# Substitutions in an antibody Fv against an SCP2 domain-containing protein

The target was an SCP2 domain-containing protein from Alphaproteobacteria.

Target sequence: MLWKSRRDEAHMANTKKQMKPSSLARQAEDEIEALIRAALTPDVSLGAKLKFVHEGAGVVFIDGTKKPNVVHRRDEPADCTVHIDPVLNLAIFQQRADRTEAFRQGRIRIVGDVHVVGLLRPIMLRQSNATEDGFRE

Starting Fv, numbered sequentially along each chain: VH: QITLKESGPTLVKPTQTLTLTCTVSGFSLAYYLVNWIRQPPGKALEWLGVIDFNGNQNYNAAFMSRLTITKDNSKNQVVLTMNNMDPVDTATYYCARSNGVQFNFYFDYWGQGTLVTVSS VL: DIQMTQSPSSLSASVGDRVTITCKASQDINVAVAWYQQKPGKAPKLLIYDASNRYTGVPDRFSGSGYGTDFTFTISSLQPEDIATYFCQQDLRTPYTFGQGTKLEIK

Modelled complex:
């Protein structure tokens, strides 16, 4: 008899009853990559390299030195690196968790040029609008 | 109560080194950035730079050859050092807080400012 | 460096008037604009962030809009205490840069 985790039930607003915590981490990372790809426009270069290192999953890397911007999963040197749990990171992208509080709790570690994270603000704003009510304007 | 206060005011002769101390209260330098910004009389504000959470300096390229920013989290102090001062560096100098972790870098709290005069 | 060009440089208006100030960025900054009020002899005070969000405690008469390169700051009904210089600032890319300011006077 297989049992269900609470996290699997939360995801089972879409019927994923048997997902393990490591599978939830990889699914959150996949969702983050998809959100980033959808929000990056082909006509605006970020101008820097930013990566997320996700505990229990992998890397989401944004090469903003390319036009168009390139997103991949290889762990390469970046101008800024954010170390974070992927489930938490997804919650932050969707404005369901507070970044400052998570940072104060030691759940986020930023290495390199901190100003590079600011280049993601358009991505964060786009996700917030889409998540809150489908269309607020 | 969040406060920032710059040392001074200061009179500096040309070629001398300016040192300003920003003392903060009501927040931790471990979790917020303190920036240095100046305003020449009647002119636009100019961002000088910041020292980040990890001790990395991020300076405006126009000033980086003369500029050092350091901090001491236990003393709640951020120190600006600017070498080779010139009369054109006469300005009001501000320290101001930003929150880089929220992916924004606007300045929500400012010190009152300190006048730095560079004159023979 | 991203240049922020503000217009007009000064303006004079009556109490109750609608006042509009514009700021143009030299490149696309999405919504990464803040607006500040600076009264004579005082430090700037944050009014608007992310182009359109009022900072805590800022009266409803202050608003902002815009996207990309063209941004507008509006005072819907000018009050006597609004005499100040107003600045835009981009906060997308270092070095963070400011408009040259708009000096607002009341007739």
């Amino acid at each position: 008899m297989l049992w269900k985790s609470r996290r699997d039930e939360a995801h089972m607003a879409n019927t994923k009853k048997q997902m393990k915590p490591s599978s939830l981490a990889r699914q959150a990372e996949d969702e983050i990559e998809a959100l980033i790809r959808a929000a990056l426009t082909p006509d605006v270069s970020l101008g820097a390299k930013l990566k997320f290192v996700h505990e229990g999953a992998g890397v989401v890397f944004i090469d903003g030195t390319k036009k168009p911007n390139v997103v991949h999963r290889r762990d390469e040197p970046a101008d800024c690196t954010v170390h974070i749990d992927p489930v938490l990171n997804l919650a932050i992208f969707q404005q369901r968790a507070d970044r400052t509080e998570a940072f104060r709790q030691g759940r986020i570690r930023i290495v390199g040029d901190v100003h590079v994270v600011g280049l993601l603000r358009p991505i964060m704003l786009r996700q917030s609008n889409a998540t809150e009510d489908g269309f607020r304007e | 109560q969040i406060t920032l206060k710059e040392s001074g005011p200061t009179l500096v002769k040309p070629t001398q080194t300016l040192t300003l101390t920003c003392t903060v209260s009501g927040f931790s330098l471990a979790y917020y950035l303190v920036n240095w910004i100046r305003q020449p009389p009647g002119k636009a504000l100019e961002w000088l730079g910041v020292i980040d959470f990890n001790g990395n300096q991020n300076y405006n390229a126009a000033f980086m050859s003369r500029l050092t920013i350091t901090k001491d989290n236990s003393k709640n102090q951020v120190v600006l050092t600017m070498n080779n001062m010139d009369p054109v560096d006469t300005a009001t100098y501000y320290c101001a807080r930003s929150n880089g972790v929220q992916f924004n870098f606007y300045f929500d709290y400012w010190g009152q400012g300190t006048l730095v005069t560079v004159s023979s | 460096d991203i240049q922020m060009t503000q217009s007009p440089s000064s303006l004079s208006a009556s109490v109750g008037d609608r006042v509009t100030i514009t700021c143009k960025a030299s490149q696309d900054i999405n919504v990464a604009v803040a607006w500040y009020q600076q009264k004579p002899g005082k430090a700037p005070k944050l009014l608007i962030y992310d182009a359109s969000n009022r900072y805590t405690g800022v009266p409803d008469r202050f608003s902002g809009s815009g996207y990309g390169t063209d941004f507008t700051f509006t005072i819907s009904s000018l009050q006597p205490e609004d005499i100040a210089t107003y600045f835009c600032q981009q906060d997308l890319r270092t070095p963070y840069t400011f408009g040259q300011g708009t000096k607002l006077e009341i007739k």

All structures and changes in binding were computed predictions, and none was checked by experiment.

## Round 1: heavy-chain Y31G + F103R, light-chain L92F

Heavy-chain Tyr31 initially lay against target Phe103 and Arg104, and light-chain Leu92 against target Leu119. Heavy-chain Phe103 contacted target Arg99, Val117, Leu120 and Met124, while its backbone hydrogen-bonded to Arg121. The variant ranked far lower than its parent, the starting design, and could not be placed reliably. Arginine may have suited that largely nonpolar patch poorly, although its effect was not isolated.

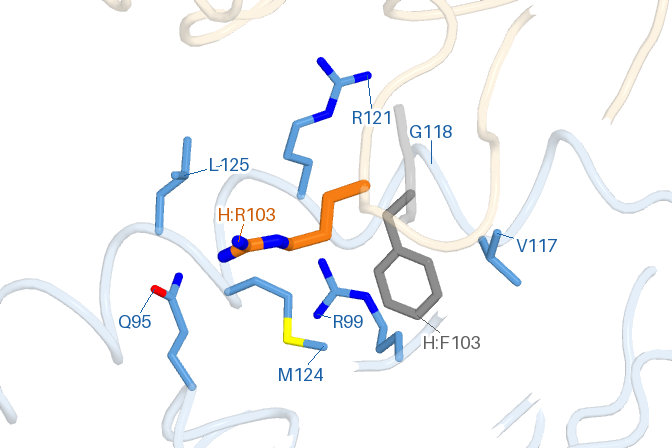
Heavy-chain F103R on the parent's pose (old side chain gray, new orange), with target residues including Val117, Arg121 and Met124 in blue. Dashes in these pictures mark polar contacts in a single prediction; some don't hold up in repeat predictions, and the text doesn't count them.

## Round 2: heavy-chain Y31W, light-chain Y96T

Heavy-chain Tyr31, beside target Phe103 and Arg104, was replaced together with light-chain Tyr96, which touched and hydrogen-bonded to target His115. The pair was predicted to weaken binding. Tryptophan kept the same partners, but threonine lost His115, making the shorter side chain the likelier cause.

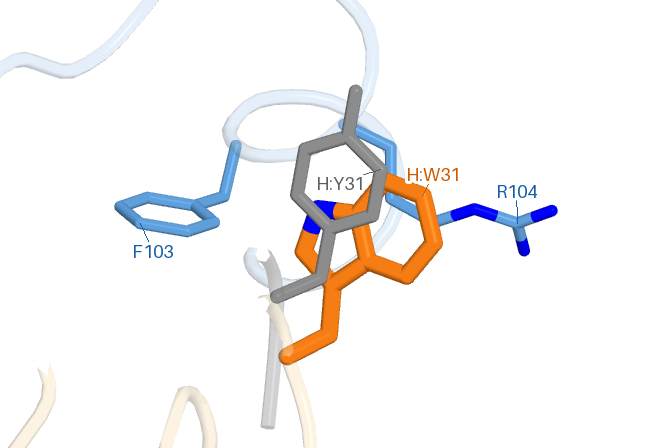
Heavy-chain Y31W with target Phe103 and Arg104.

## Round 3: light-chain L92Y + R93Y

Both original residues touched target Leu119, and Arg93 also hydrogen-bonded to the target backbone at Ser45 and Leu46. The two tyrosines were predicted to impair binding greatly. No dependable complex emerged, so crowding by the adjacent rings remained a conjecture.

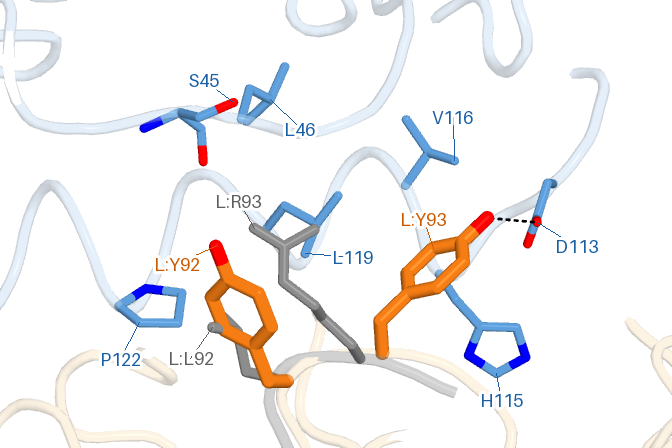
Light-chain L92Y + R93Y with target Ser45, Leu46 and Leu119.

## Round 4: heavy-chain F103L, light-chain T94K

Heavy-chain Phe103 occupied the patch around target Val117, and light-chain Thr94 touched target His115. This variant ranked higher and became the parent. Leucine contacted target Arg99, Val117, Gly118 and Arg121 and kept the backbone hydrogen bond. Lysine retained His115 and added a salt bridge to target Asp113. Either the charge pairing or a better fit of leucine against the helix could explain the gain.

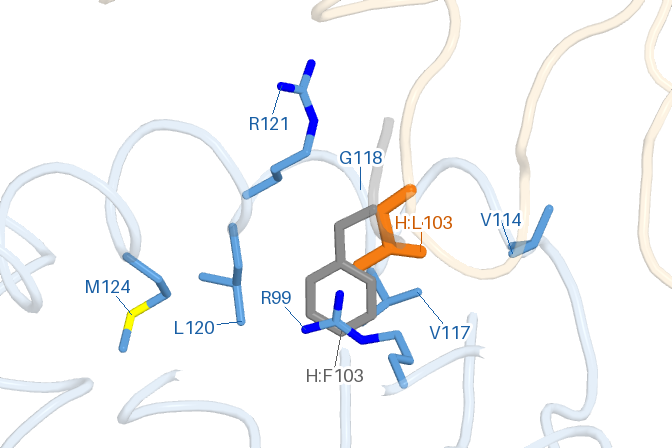
Heavy-chain F103L with target Arg99, Val117, Gly118 and Arg121.

## Round 5: heavy-chain A30S + N104Q, light-chain R93Y

Heavy-chain Ala30 and Asn104 grazed target Phe103 and Arg121, respectively, while light-chain Arg93 engaged target Ser45, Leu46 and Leu119. Predicted binding changed little, and the parent was retained. Serine and glutamine stayed peripheral, and tyrosine kept Leu119 without the backbone hydrogen bonds, suggesting that these were dispensable.

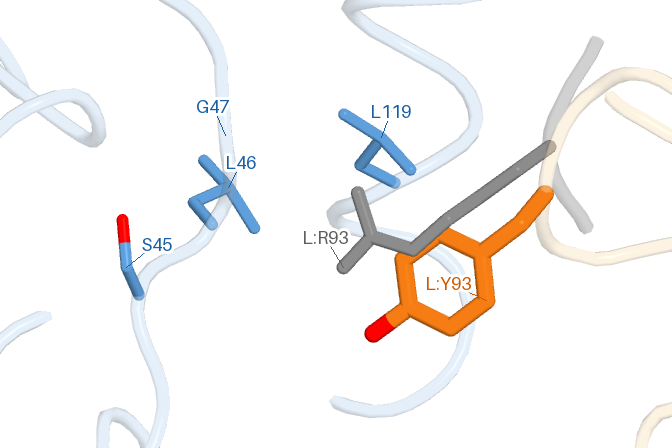
Light-chain R93Y with target Ser45, Leu46 and Leu119.

## Round 6: heavy-chain N104Q, light-chain R93Y

The substitutions near target Arg121 and Leu119 recurred without heavy-chain A30S. The variant ranked about level with the parent and was not kept. Tyrosine again rested on Leu119, and the serine had apparently mattered little.

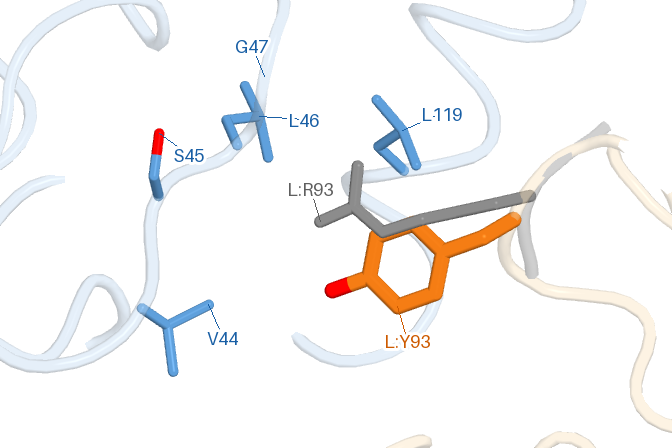
Light-chain R93Y with target Val44 through Gly47 and Leu119.

## Round 7: heavy-chain F105Y, light-chain D50G + K94Y

Heavy-chain Phe105 touched target His115, and light-chain Asp50 and Lys94 formed salt bridges with target Arg121 and Asp113, respectively. Binding was predicted to weaken sharply. Heavy-chain Tyr105 still reached His115, but the Fv shifted and both bridges disappeared. Their loss probably outweighed a new hydrogen bond between light-chain Asn53 and target Asn129.

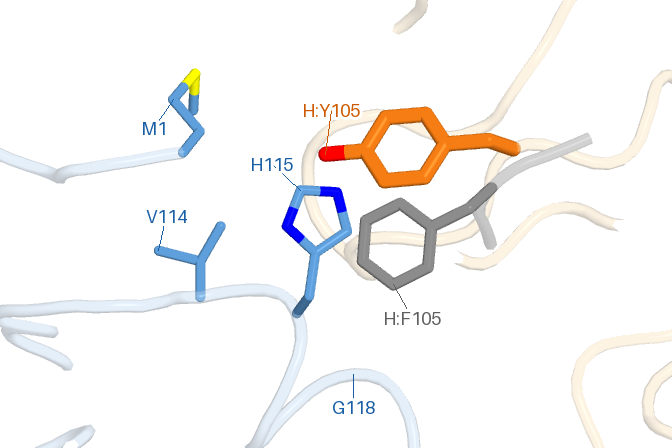
Heavy-chain F105Y with target Val114, His115 and Gly118.

## Round 8: heavy-chain Y31F + N58I, light-chain K94T

Heavy-chain Tyr31 contacted target Phe103 and Arg104, heavy-chain Asn58 touched target His115, and light-chain Lys94 paired with target Asp113. The combination ranked far lower. Packing persisted at all three positions, but the salt bridge was gone. That loss plausibly contributed, as may the removal of polar groups at the other two sites.

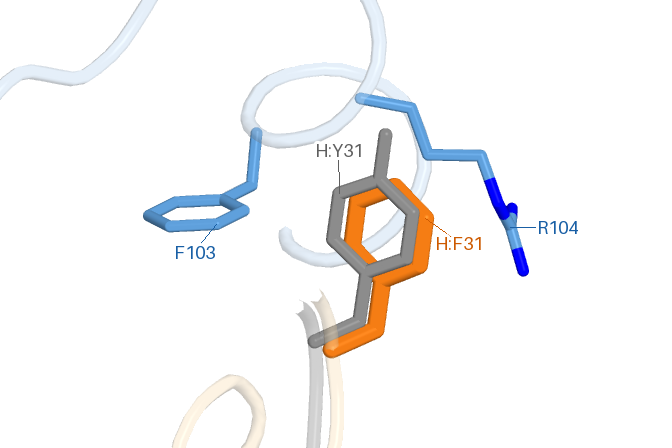
Heavy-chain Y31F with target Phe103 and Arg104.

## Round 9: heavy-chain N99D, light-chain I29V

Heavy-chain Asn99 only brushed target Thr100, and light-chain Ile29 had no consistent target partner. The ranking was essentially unchanged, so the parent stayed. Neither replacement engaged the target steadily, which probably explained the tolerance.

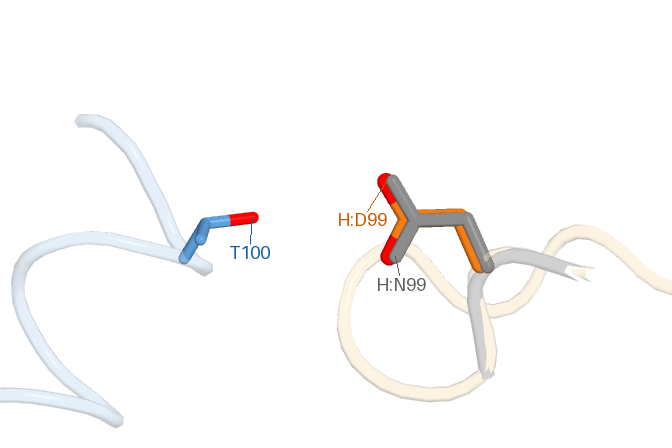
Heavy-chain N99D with target Thr100.

## Round 10: heavy-chain F53Y + N99D + G100D

Heavy-chain Phe53 rested on target Phe103, while Asn99 and Gly100 skirted target Thr100 and Val114. The substitutions were predicted to impair binding severely. Contacts changed too little to explain this. Two adjacent aspartates, or the loss of a flexible glycine, may have strained the CDR-H3 loop.

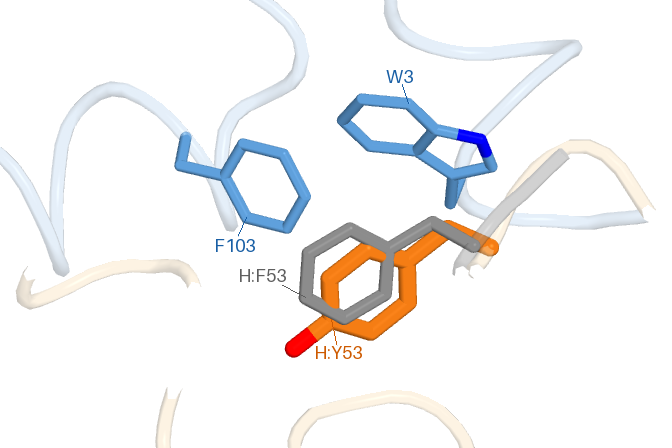
Heavy-chain F53Y with target Trp3 and Phe103.

## Round 11: heavy-chain L33G, light-chain I29V + R93Y

Heavy-chain Leu33 and light-chain Ile29 lacked stable target contacts, whereas light-chain Arg93 met target Ser45, Leu46 and Leu119. The set was predicted to strengthen binding, and all three substitutions passed into the new parent.

Of the new residues, only tyrosine steadily contacted the target, at Leu119. However, heavy-chain Asp52 now lay against target Val114 and hydrogen-bonded to His115, despite approaching the like charge of Asp113. Removing the leucine side chain may have made room for this. Both light-chain substitutions had appeared in neutral variants, which pointed to L33G, but it was never tested alone.

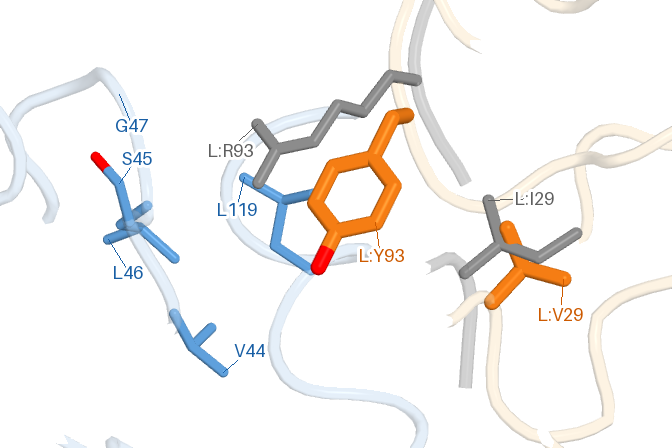
Light-chain I29V + R93Y with target Ser45, Leu46 and Leu119.

## Round 12: heavy-chain L103F, light-chain K94T

Heavy-chain Leu103, then touching target Arg99, Val117, Gly118 and Met124, reverted alongside light-chain Lys94, the partner of target Asp113. The variant ranked lower. Phenylalanine preserved leucine's contacts while threonine lost the salt bridge, which favored charge pairing as the explanation without separating the two effects.

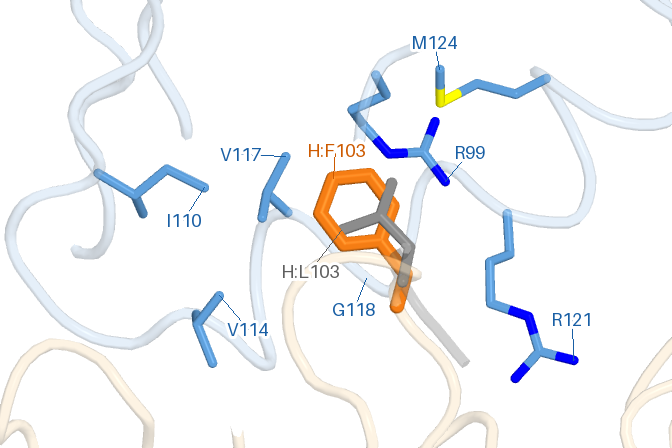
Heavy-chain L103F with target Arg99, Val117, Arg121 and Met124.

## Round 13: heavy-chain V101Y + L103Q

Heavy-chain Val101 touched target Thr100 and Phe103 and made a backbone hydrogen bond to Arg99, while heavy-chain Leu103 covered the target's Val117 patch. Predicted binding fell steeply, and the binding orientation became uncertain. Tyrosine may have been too bulky, or glutamine too polar, for this surface.

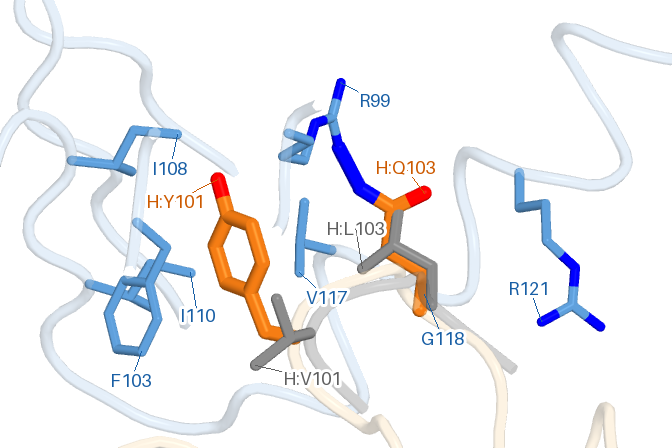
Heavy-chain V101Y + L103Q with target Arg99, Phe103 and Val117.

## Round 14: heavy-chain N54W + L103Y, light-chain L92K

Heavy-chain Asn54 hydrogen-bonded to the target backbone at Ile110 and Gly112. Heavy-chain Leu103 sat against target Val117, and light-chain Leu92 against target Pro122. The variant ranked far below the parent, with no trustworthy model of its contacts. Losing asparagine's amide, or placing polar groups on nonpolar surfaces, could have been responsible.

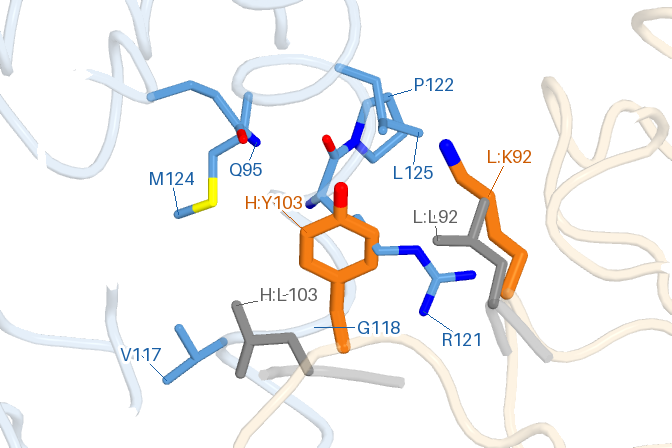
Heavy-chain L103Y and light-chain L92K on the parent's pose, with target Val117, Pro122 and Met124.

## Round 15: heavy-chain V50G, light-chain D50T + D91F

Heavy-chain Val50 contacted target His115. Light-chain Asp91 formed a salt bridge with target Arg121, while light-chain Asp50 now only grazed Arg121 and Leu125. The changes were predicted to weaken binding greatly, and the Fv's placement was unresolved. Removing both carboxylates near Arg121 was a plausible cause, as was reduced packing at His115.

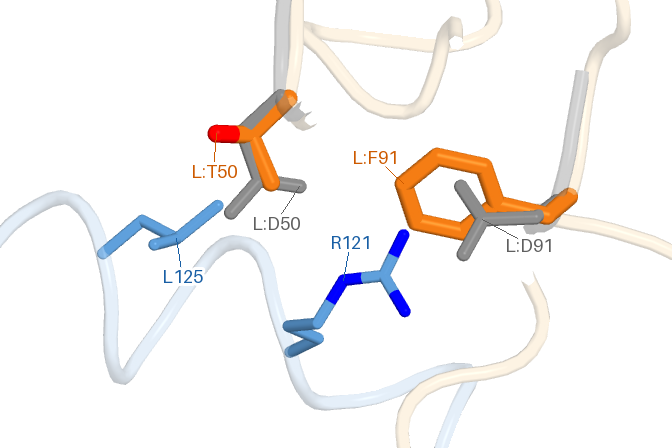
Light-chain D50T + D91F on the parent's pose, with target Arg121 and Leu125.

## Round 16: heavy-chain N58S, light-chain D50F + D91Y

The same aspartates near target Arg121 were replaced along with heavy-chain Asn58, which hydrogen-bonded to target Asp113 and touched His115. This variant ranked much lower and yielded no reliable complex. Together with round 15, it suggested that Arg121 needed an acidic partner.

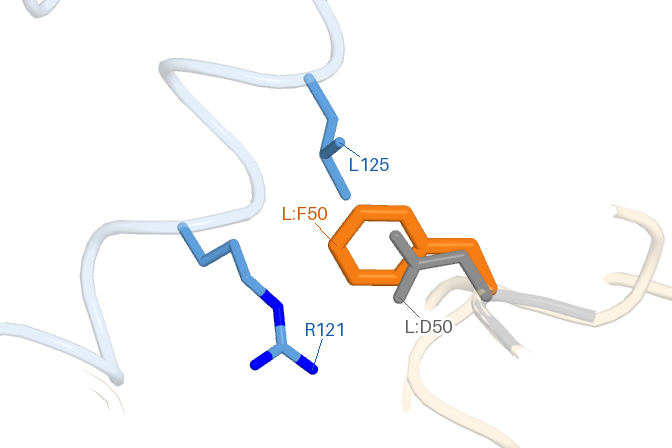
Light-chain D50F on the parent's pose, with target Arg121 and Leu125.

## Round 17: heavy-chain L103H + F105Q

Heavy-chain Leu103 lay on the target's Val117 patch, and heavy-chain Phe105 on target Val114 and His115. The pair was predicted to impair binding severely. New contacts could not be assigned, but the more polar side chains probably matched this helix face poorly.

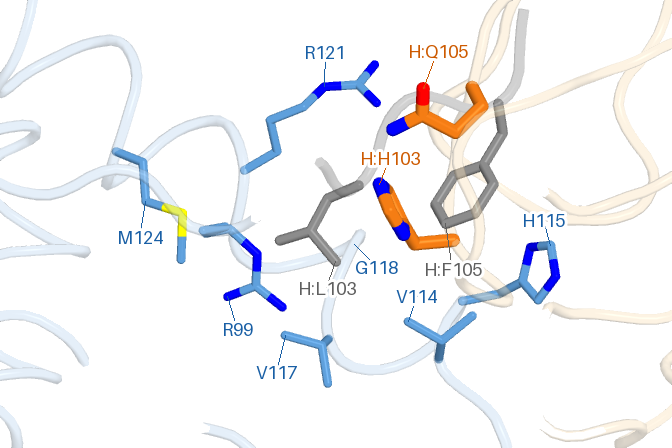
Heavy-chain L103H + F105Q with target Val114, His115, Val117 and Met124.

## Final design: heavy-chain L33G + F103L, light-chain I29V + R93Y + T94K

The round 11 design was the best overall, ranking far above the start with a confidently predicted interface.

Final Fv: VH: QITLKESGPTLVKPTQTLTLTCTVSGFSLAYYGVNWIRQPPGKALEWLGVIDFNGNQNYNAAFMSRLTITKDNSKNQVVLTMNNMDPVDTATYYCARSNGVQLNFYFDYWGQGTLVTVSS VL: DIQMTQSPSSLSASVGDRVTITCKASQDVNVAVAWYQQKPGKAPKLLIYDASNRYTGVPDRFSGSGYGTDFTFTISSLQPEDIATYFCQQDLYKPYTFGQGTKLEIK

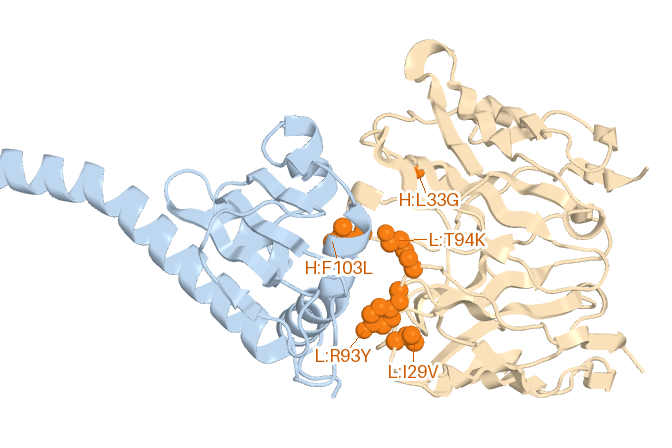
The final complex, with the target pale blue, the binder pale orange and side chains that differ from the start as orange spheres.

The predictions favored nonpolar packing flanked by complementary charges. Heavy-chain Val101, Leu103 and Phe105 covered the target helices around Arg99 and Val117, while aromatic heavy-chain Tyr31 and Phe53 met target Phe103. An acid at light-chain position 91 paired with target Arg121, and a lysine at 94 with target Asp113. Heavy-chain Asp52 and light-chain Tyr96 hydrogen-bonded to target His115, and the amides of heavy-chain Asn54 and Asn58 engaged the preceding target segment. Glycine at heavy-chain position 33 may have helped indirectly, while light-chain position 93 accepted arginine or tyrosine.

The predictions disfavored polar or charged residues at heavy-chain position 103, aromatic or charged replacements for light-chain Leu92, and removal of the partners of target Asp113, His115 or Arg121. Because every round combined substitutions, these preferences at individual positions remained inferences.